# Reading a nanobody interface with HypA

The target is HypA from Alphaproteobacteria, a maturation factor that helps deliver nickel to hydrogenases.

Target sequence: MHELTICANLIELLDGERRRRGFRTVKRLRLEIGRFSCLDPEALRFAFEISSRDTFLHAAALEIERPPGRATCLDCGAAVEVESRLDACPHCGGVRLDPTGGDRMRLIEMEVR

Starting nanobody: QVQLQESGGGLVQAGGSLRLSCAASGNISGITSIGWYRQAPGKEREFVAAISSNGYTMYADSVKGRFTISRDNAKNTVYLQMNSLKPEDTAVYYCASAREPYWGQGTQVTVSS

In silico complex, binder last:
Amino acid sequence: MHELTICANLIELLDGERRRRGFRTVKRLRLEIGRFSCLDPEALRFAFEISSRDTFLHAAALEIERPPGRATCLDCGAAVEVESRLDACPHCGGVRLDPTGGDRMRLIEMEVR
Amino acid sequence: QVQLQESGGGLVQAGGSLRLSCAASGNISGITSIGWYRQAPGKEREFVAAISSNGYTMYADSVKGRFTISRDNAKNTVYLQMNSLKPEDTAVYYCASAREPYWGQGTQVTVSS
């Protein structure tokens, strides 16, 4: 899925919210992109800048949070947080991590005017 | 504020190539993302390609593999190399900053069959 397609879908979703709630513009948009997500936050920011240009989202401040990847270590059983799928378990040093979270993009918050 | 001027359009046979230039002037510190857009007669303006200040590029699906966007920071110029041109690429081409609502006069590209 391309970042431009992701942003187009997001804008369409938010336009539906605009019509339902009656706000005119968005001041700030806060997204979460987990560290296990395959999305590059800077590429997504660039795509958003392009896609939002002539929309009600023009000039919205885009904030991106990067929560850690969550996993269960298959060697020691610990629930752990890591920055990369390639990290070793911080508890035991094992390399077999089973992802349990931190792999999604989602909208956290929208401030409207 | 960045001022942008398009040039390089012309008449070319199908299968041919053109290179468009987008020269930036004015307050160019903190140069933002620059995009190329096009508008064919009777159609809405559509996105073609964009390049970010840190070198990310994005392309509309209709031009991928045929068009290449690039940036010469020493000349403050963004280029759109258009290869394998088709009659459907006939349009007025505009460059614009992704964050500014302004449009220039554009440059005409006409591709004959």

The site spans the target's helical residues E3, L4 and much of E42 to R53, plus loop residues D54 and L57 to A60. Numbering is sequential along each chain, with no antibody scheme.

All structures and binding changes here are computed, and none has been checked by experiment. Each step mutates the template, meaning the best nanobody so far.

## Step 1

In CDR2, Y56 hydrogen-bonds to target D40 and lies against target E42, A43 and F46. What does Y56I do?

Prediction: The effect is strongly negative, and no reliable pose emerges. The starting interface may depend on tyrosine's broad ring or its hydroxyl, and isoleucine has neither.

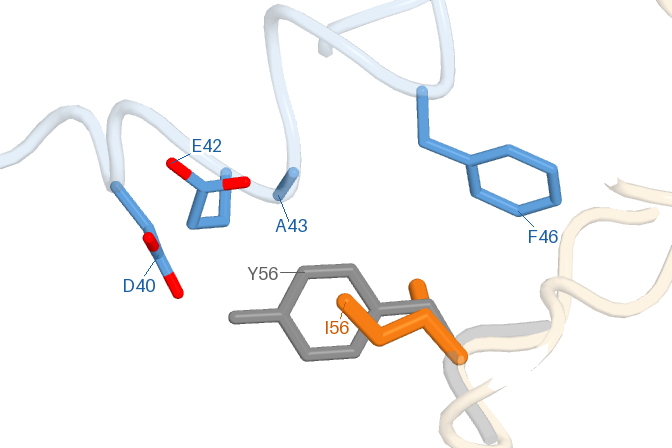
Y56I laid onto the earlier pose near target D40, E42, A43 and F46, with the old side chain gray, the new one orange and target residues blue. Each close-up shows one of several predicted models, with close polar atoms joined by dashes; the description keeps to bonds found in a majority of the models.

## Step 2

CDR2 residues A50 and S52 both touch target F46, and A50 also meets target I50. How does A50Y/S52M fare?

Prediction: The pair has a large negative effect, leaving no dependable pose. Larger side chains probably crowd this close approach to the helix, though either mutation could be responsible.

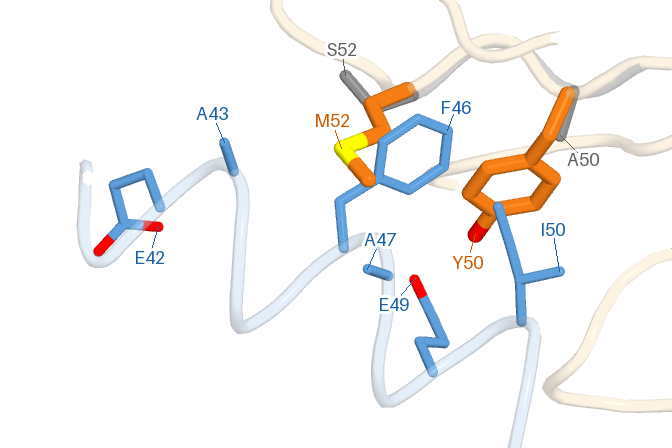
A50Y/S52M laid onto the earlier pose near target F46 and I50.

## Step 3

In CDR3, A98 rests against target E49. What follows from A98L?

Prediction: The effect is positive, and this becomes the template. L98 reaches target F46 and I50 as well as E49, probably covering hydrophobic surface that alanine leaves open. Binder Y37 gains contact with target R53, while binder S33 loosens from target F46 and Y56 loses its bond to target D40.

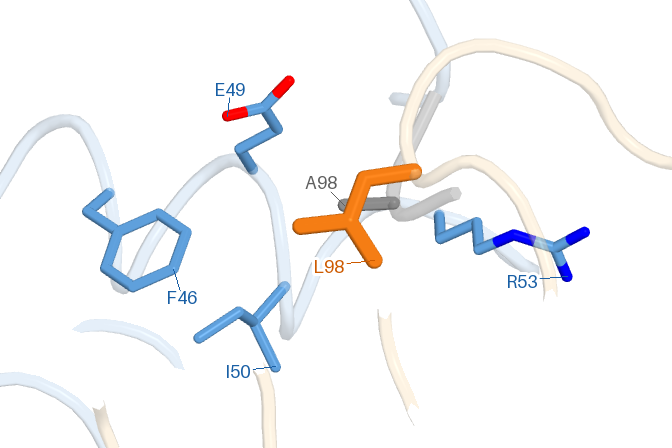
A98L beside target F46, E49, I50 and R53.

## Step 4

S33 in CDR1 now only grazes target F46 and E49, while L98 contacts both and target I50. What about S33P/L98F?

Prediction: A negative effect results. P33 settles against target F46 and E49, but F98 leaves them, touching target I50 and R53. Binder P101 also loses target H58. The rigid ring may fit less well than leucine, although proline's share is unknown.

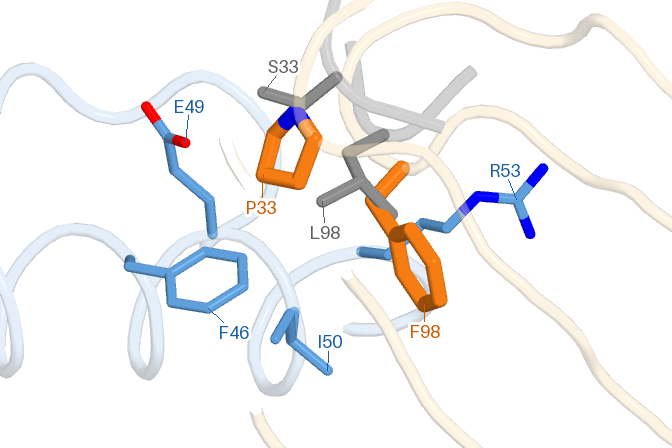
S33P/L98F beside target F46, E49, I50 and R53.

## Step 5

S33 skims target F46 and E49, Y56 lies on target E42 and F46, and CDR2's T57 brushes F46. What does S33N/Y56I/T57I bring?

Prediction: Together they have a positive effect and give a new template. N33 contacts target F46 and hydrogen-bonds to target E49, I56 stays on F46, and I57 remains peripheral. Y56I failed alone in step 1, so L98 or the accompanying mutations plausibly compensate for the missing ring.

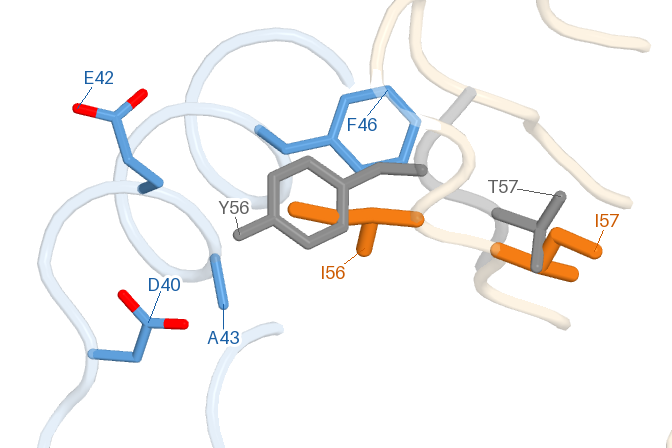
Y56I/T57I near target D40, E42, A43 and F46.

## Step 6

In CDR3, the backbone of E100 hydrogen-bonds to target R53, and P101 leans on target H58. How does E100P/P101G turn out?

Prediction: The effect is positive, and both mutations enter the template. P100 has no lasting contact, and G101 only brushes target R53. Binder R45 gains a salt bridge to target D54, while binder R99 trades its salt bridge with target E49 for packing there and a hydrogen bond to target S52. Moving the proline may reshape the loop to its neighbours' benefit.

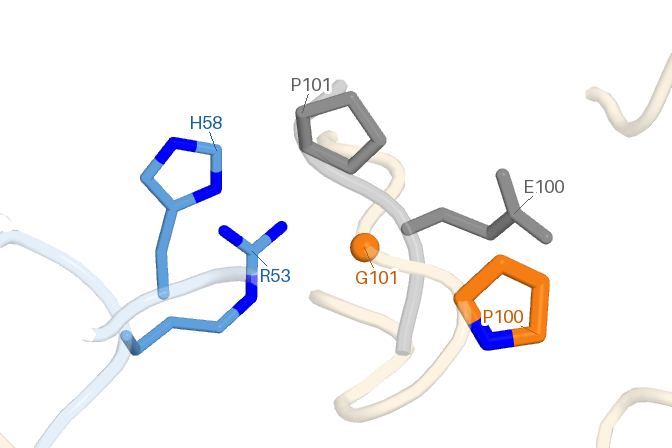
E100P/P101G near target R53 and H58.

## Step 7

L98 spans target F46, E49 and I50. What happens with L98V?

Prediction: The effect comes out negative. V98 keeps target E49 and I50 but appears too short to reach F46. Binder R45 and W103 also lose target D54, and binder Y37 loses its hydrogen bond to the backbone of target I50.

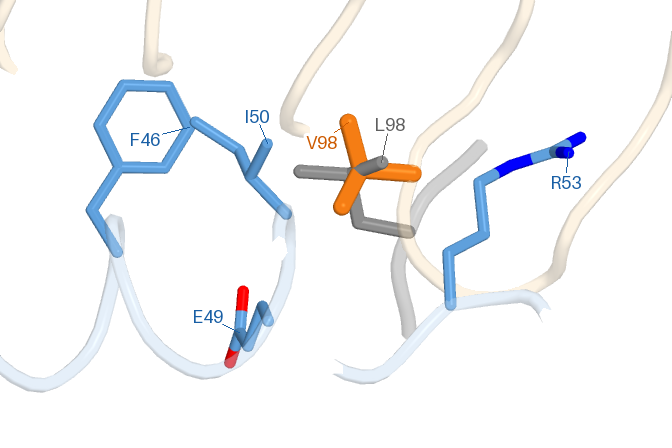
L98V beside target F46, E49, I50 and R53.

## Step 8

Y59 in CDR2 makes glancing contact with target L4. What does Y59W do?

Prediction: The effect is about neutral, so the template stays. W59 is equally marginal, and binder F47 loses target L4. The larger ring apparently finds little to cover.

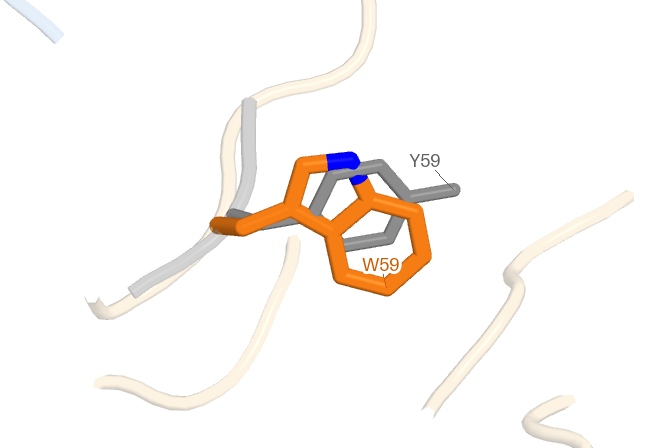
Y59W, with no target residue close enough to be drawn.

## Step 9

I56 sits against target E42 and F46. How does I56G fare?

Prediction: Strongly negative, with no trustworthy pose. Glycine removes the side chain covering F46 and makes CDR2 more flexible, and either change could undermine the fit.

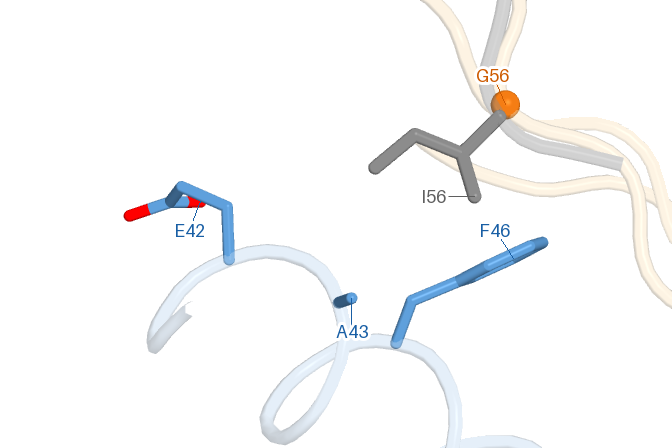
I56G laid onto the earlier pose near target E42, A43 and F46.

## Step 10

CDR2's I51 grazes target F46, L98 covers target F46, E49 and I50, and G101 grazes target R53. What comes of I51R/L98I/G101E?

Prediction: The combined effect is strongly negative, despite a salt bridge from E101 to target R53. R51 stays marginal, and I98 trades target F46 for R53. Binder A50 and Y37 both lose their hold on target I50. Poorer hydrophobic packing may outweigh the new charge pair.

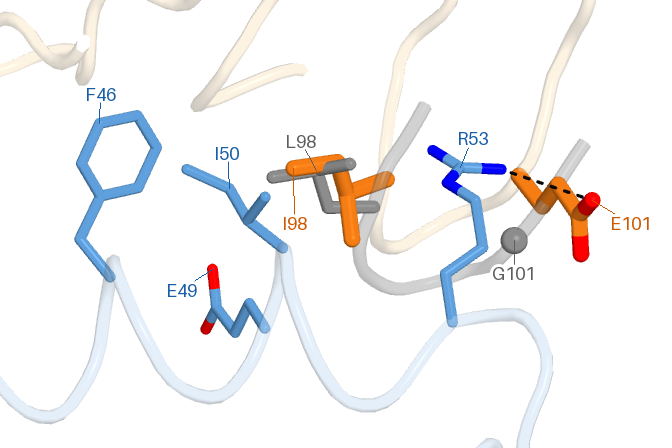
L98I/G101E beside target F46, E49, I50 and R53.

## Step 11

I56 touches target E42 and F46, and G101 skims target R53. R99 lies on target E49 and hydrogen-bonds to target S52 and the backbone of target L57, H58 and A60. What about I56T/R99K/G101F?

Prediction: A large negative effect follows, without a credible pose. Lysine keeps the charge but lacks arginine's fan of hydrogen-bond donors. That is one possible cause, alongside the more polar T56 and bulky F101.

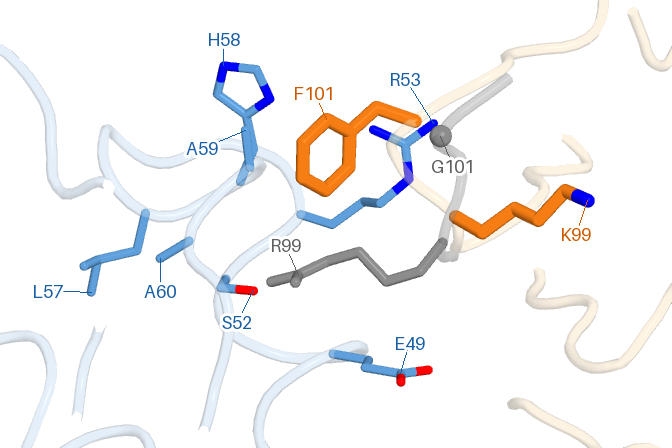
R99K/G101F laid onto the earlier pose near target E49, S52, R53 and L57 to A60.

## Step 12

N33 contacts target F46 and bonds to target E49, while I57 grazes target F46 and G101 grazes target R53. What does N33H/I57V/G101F do?

Prediction: The effect is strongly negative, and the nanobody docks differently. H33 meets target I50, V57 has no steady partner, and F101 lands on target D40, E42, A43 and F46. The new ring may compete for the surface that CDR2 covers in the template.

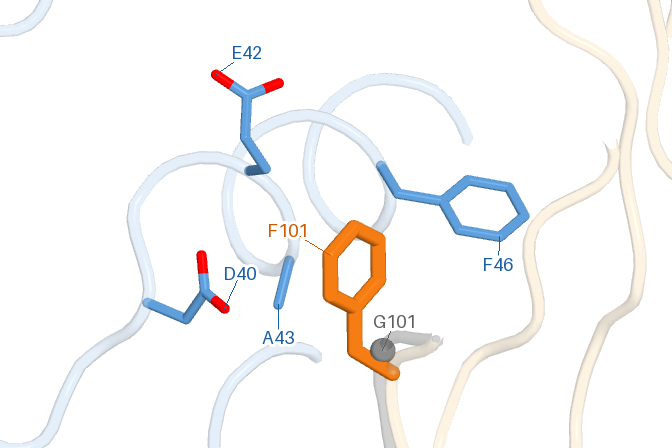
G101F near target D40, E42, A43 and F46, with the old binder laid onto the new pose.

## Step 13

Y59 brushes target L4, L98 rests on target F46, E49 and I50, and G101 brushes target R53. How does Y59W/L98W/G101W turn out?

Prediction: The effect is large and negative. W98 bonds to the backbone of target E49 and joins W101 against target R53, but misses target F46. Binder R99 loses its bonds to target S52 and L57. Since Y59W alone is neutral, bulk in CDR3 is the likelier cause.

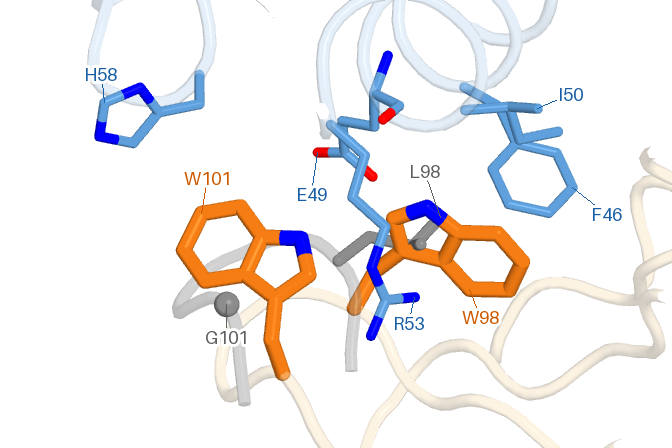
L98W/G101W beside target F46, E49, I50, R53 and H58.

## Step 14

I56 contacts target E42 and F46, P100 has no steady partner, and G101 skims target R53. What follows from I56G/P100R/G101P?

Prediction: These mutations have a strongly negative effect. The backbone of R100 bonds to target R53, but G56 hardly reaches target F46. Binder R45 loses target D54, and R99 loses target S52 and L57. Given step 9, I56G alone could explain the decline.

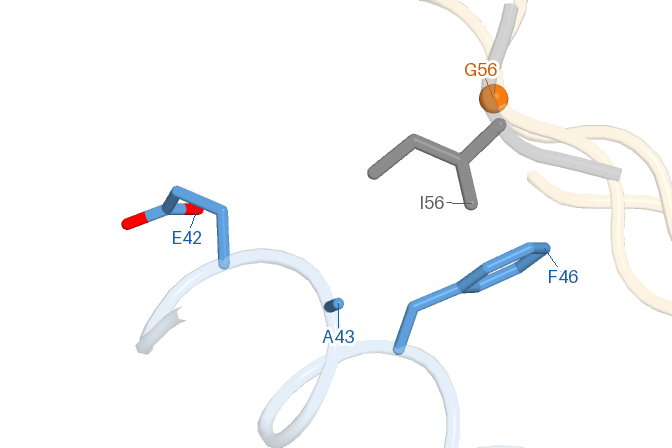
I56G near target E42, A43 and F46.

## Step 15

I56 touches target E42 and F46, CDR2's M58 spans target L4, A43, F46, A47 and I50, and L98 meets target F46, E49 and I50. What about I56M/M58V/L98K?

Prediction: The effect is strongly negative, and the pose is unresolved. Valine lacks methionine's reach, and lysine brings charge to a largely hydrophobic patch. Both could hurt, but the contributions cannot be separated.

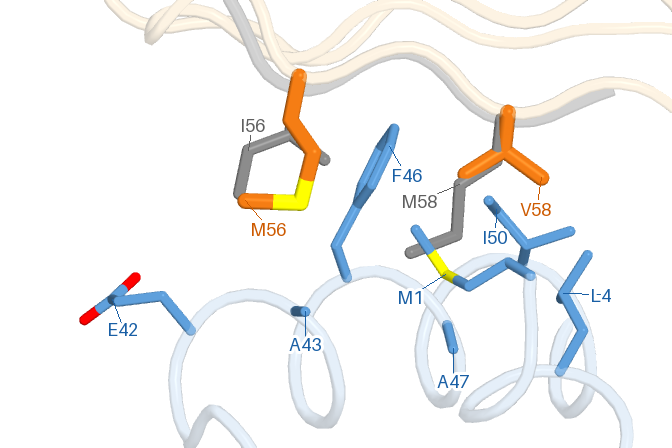
I56M/M58V laid onto the earlier pose near target L4, A43, F46, A47 and I50.

## Step 16

N33 engages target F46 and E49, and CDR3's A96 grazes target R53. R99 links target E49 and S52 with the target's L57 to A60 loop. What does N33Y/A96V/R99Y bring?

Prediction: No convincing pose forms, and the effect is strongly negative. Tyrosine cannot reproduce arginine's hydrogen-bond network, though the other mutations may also contribute.

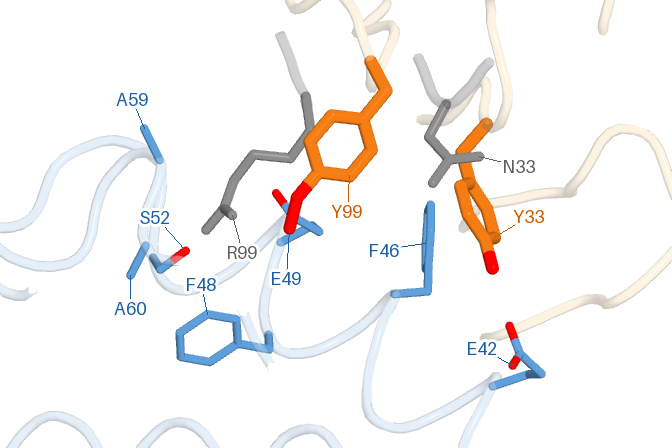
N33Y/R99Y laid onto the earlier pose near target F46, E49, S52 and A60.

## Step 17

I28 in CDR1 and N54 in CDR2 have no steady target contact, and I57 brushes target F46. How does I28T/N54S/I57A fare?

Prediction: The effect is roughly neutral, and the template is kept. S54 hydrogen-bonds to target E42, and the backbone of binder G101 to target R53. Binder Y37, R45 and F47 lose target I50, D54 and L4, respectively. Gains and losses may cancel.

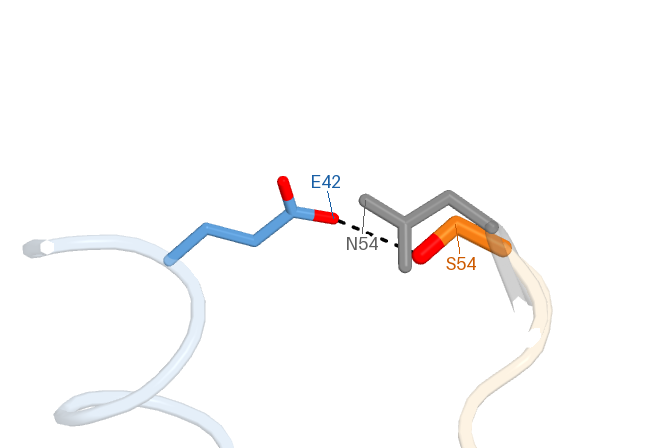
N54S beside target E42.

## Step 18

N33 touches target F46 and bonds to target E49, while I51 grazes F46. What happens with N33Y/I51V?

Prediction: The pair's effect is strongly negative. Yet Y33 keeps both partners and the hydrogen bond, V51 stays marginal, and the only loss is binder W103's contact with target D54. The contacts do not explain so large a drop.

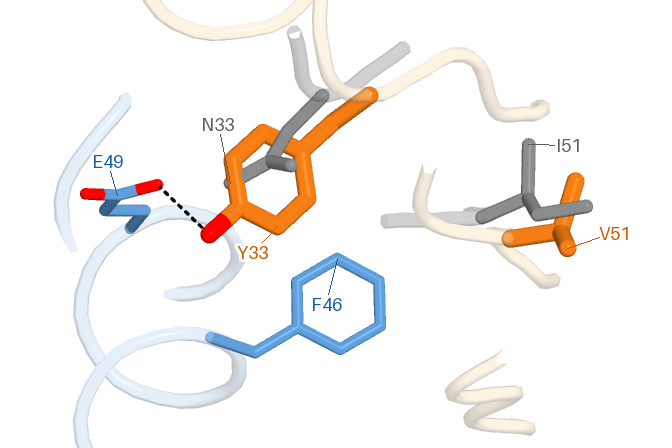
N33Y/I51V near target F46 and E49.

## The resulting design

The best design is the template from step 6, carrying S33N/Y56I/T57I/A98L/E100P/P101G. It is predicted to bind far better than the starting nanobody, with moderate confidence in the modelled interface.

Final sequence: QVQLQESGGGLVQAGGSLRLSCAASGNISGITNIGWYRQAPGKEREFVAAISSNGIIMYADSVKGRFTISRDNAKNTVYLQMNSLKPEDTAVYYCASLRPGYWGQGTQVTVSS

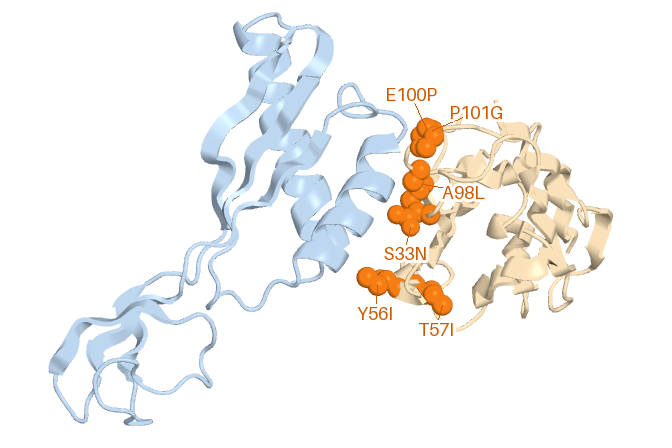
The final complex, with the target pale blue, the binder pale orange and side chains that differ from the start as orange spheres.

## What this target wants

The predictions favor hydrophobic cover over target F46 and I50. Binder L98 has the clearest support: alanine and valine each do worse, and only leucine is seen to reach F46 from there. Binder F47, I56 and M58 complete the cover, with small A50 and S52 close to the helix.

Around this patch, the favored design uses polar partners. Binder N33 bonds to target E49, R99 to target S52 and the following loop's backbone, and R45 to target D54. The backbones of binder S97 and Y102 hold target R53, flanked by binder Y37 and W103. The binder's P100 and G101 are favored as a pair, while its positions 28, 54, 57 and 59 appear tolerant.

The predictions argue against glycine at binder position 56 and shortening L98. Designs that replace R99, enlarge A50 and S52, or put rings at 33, 98 or 101 also fare poorly, although that evidence comes from combined mutations.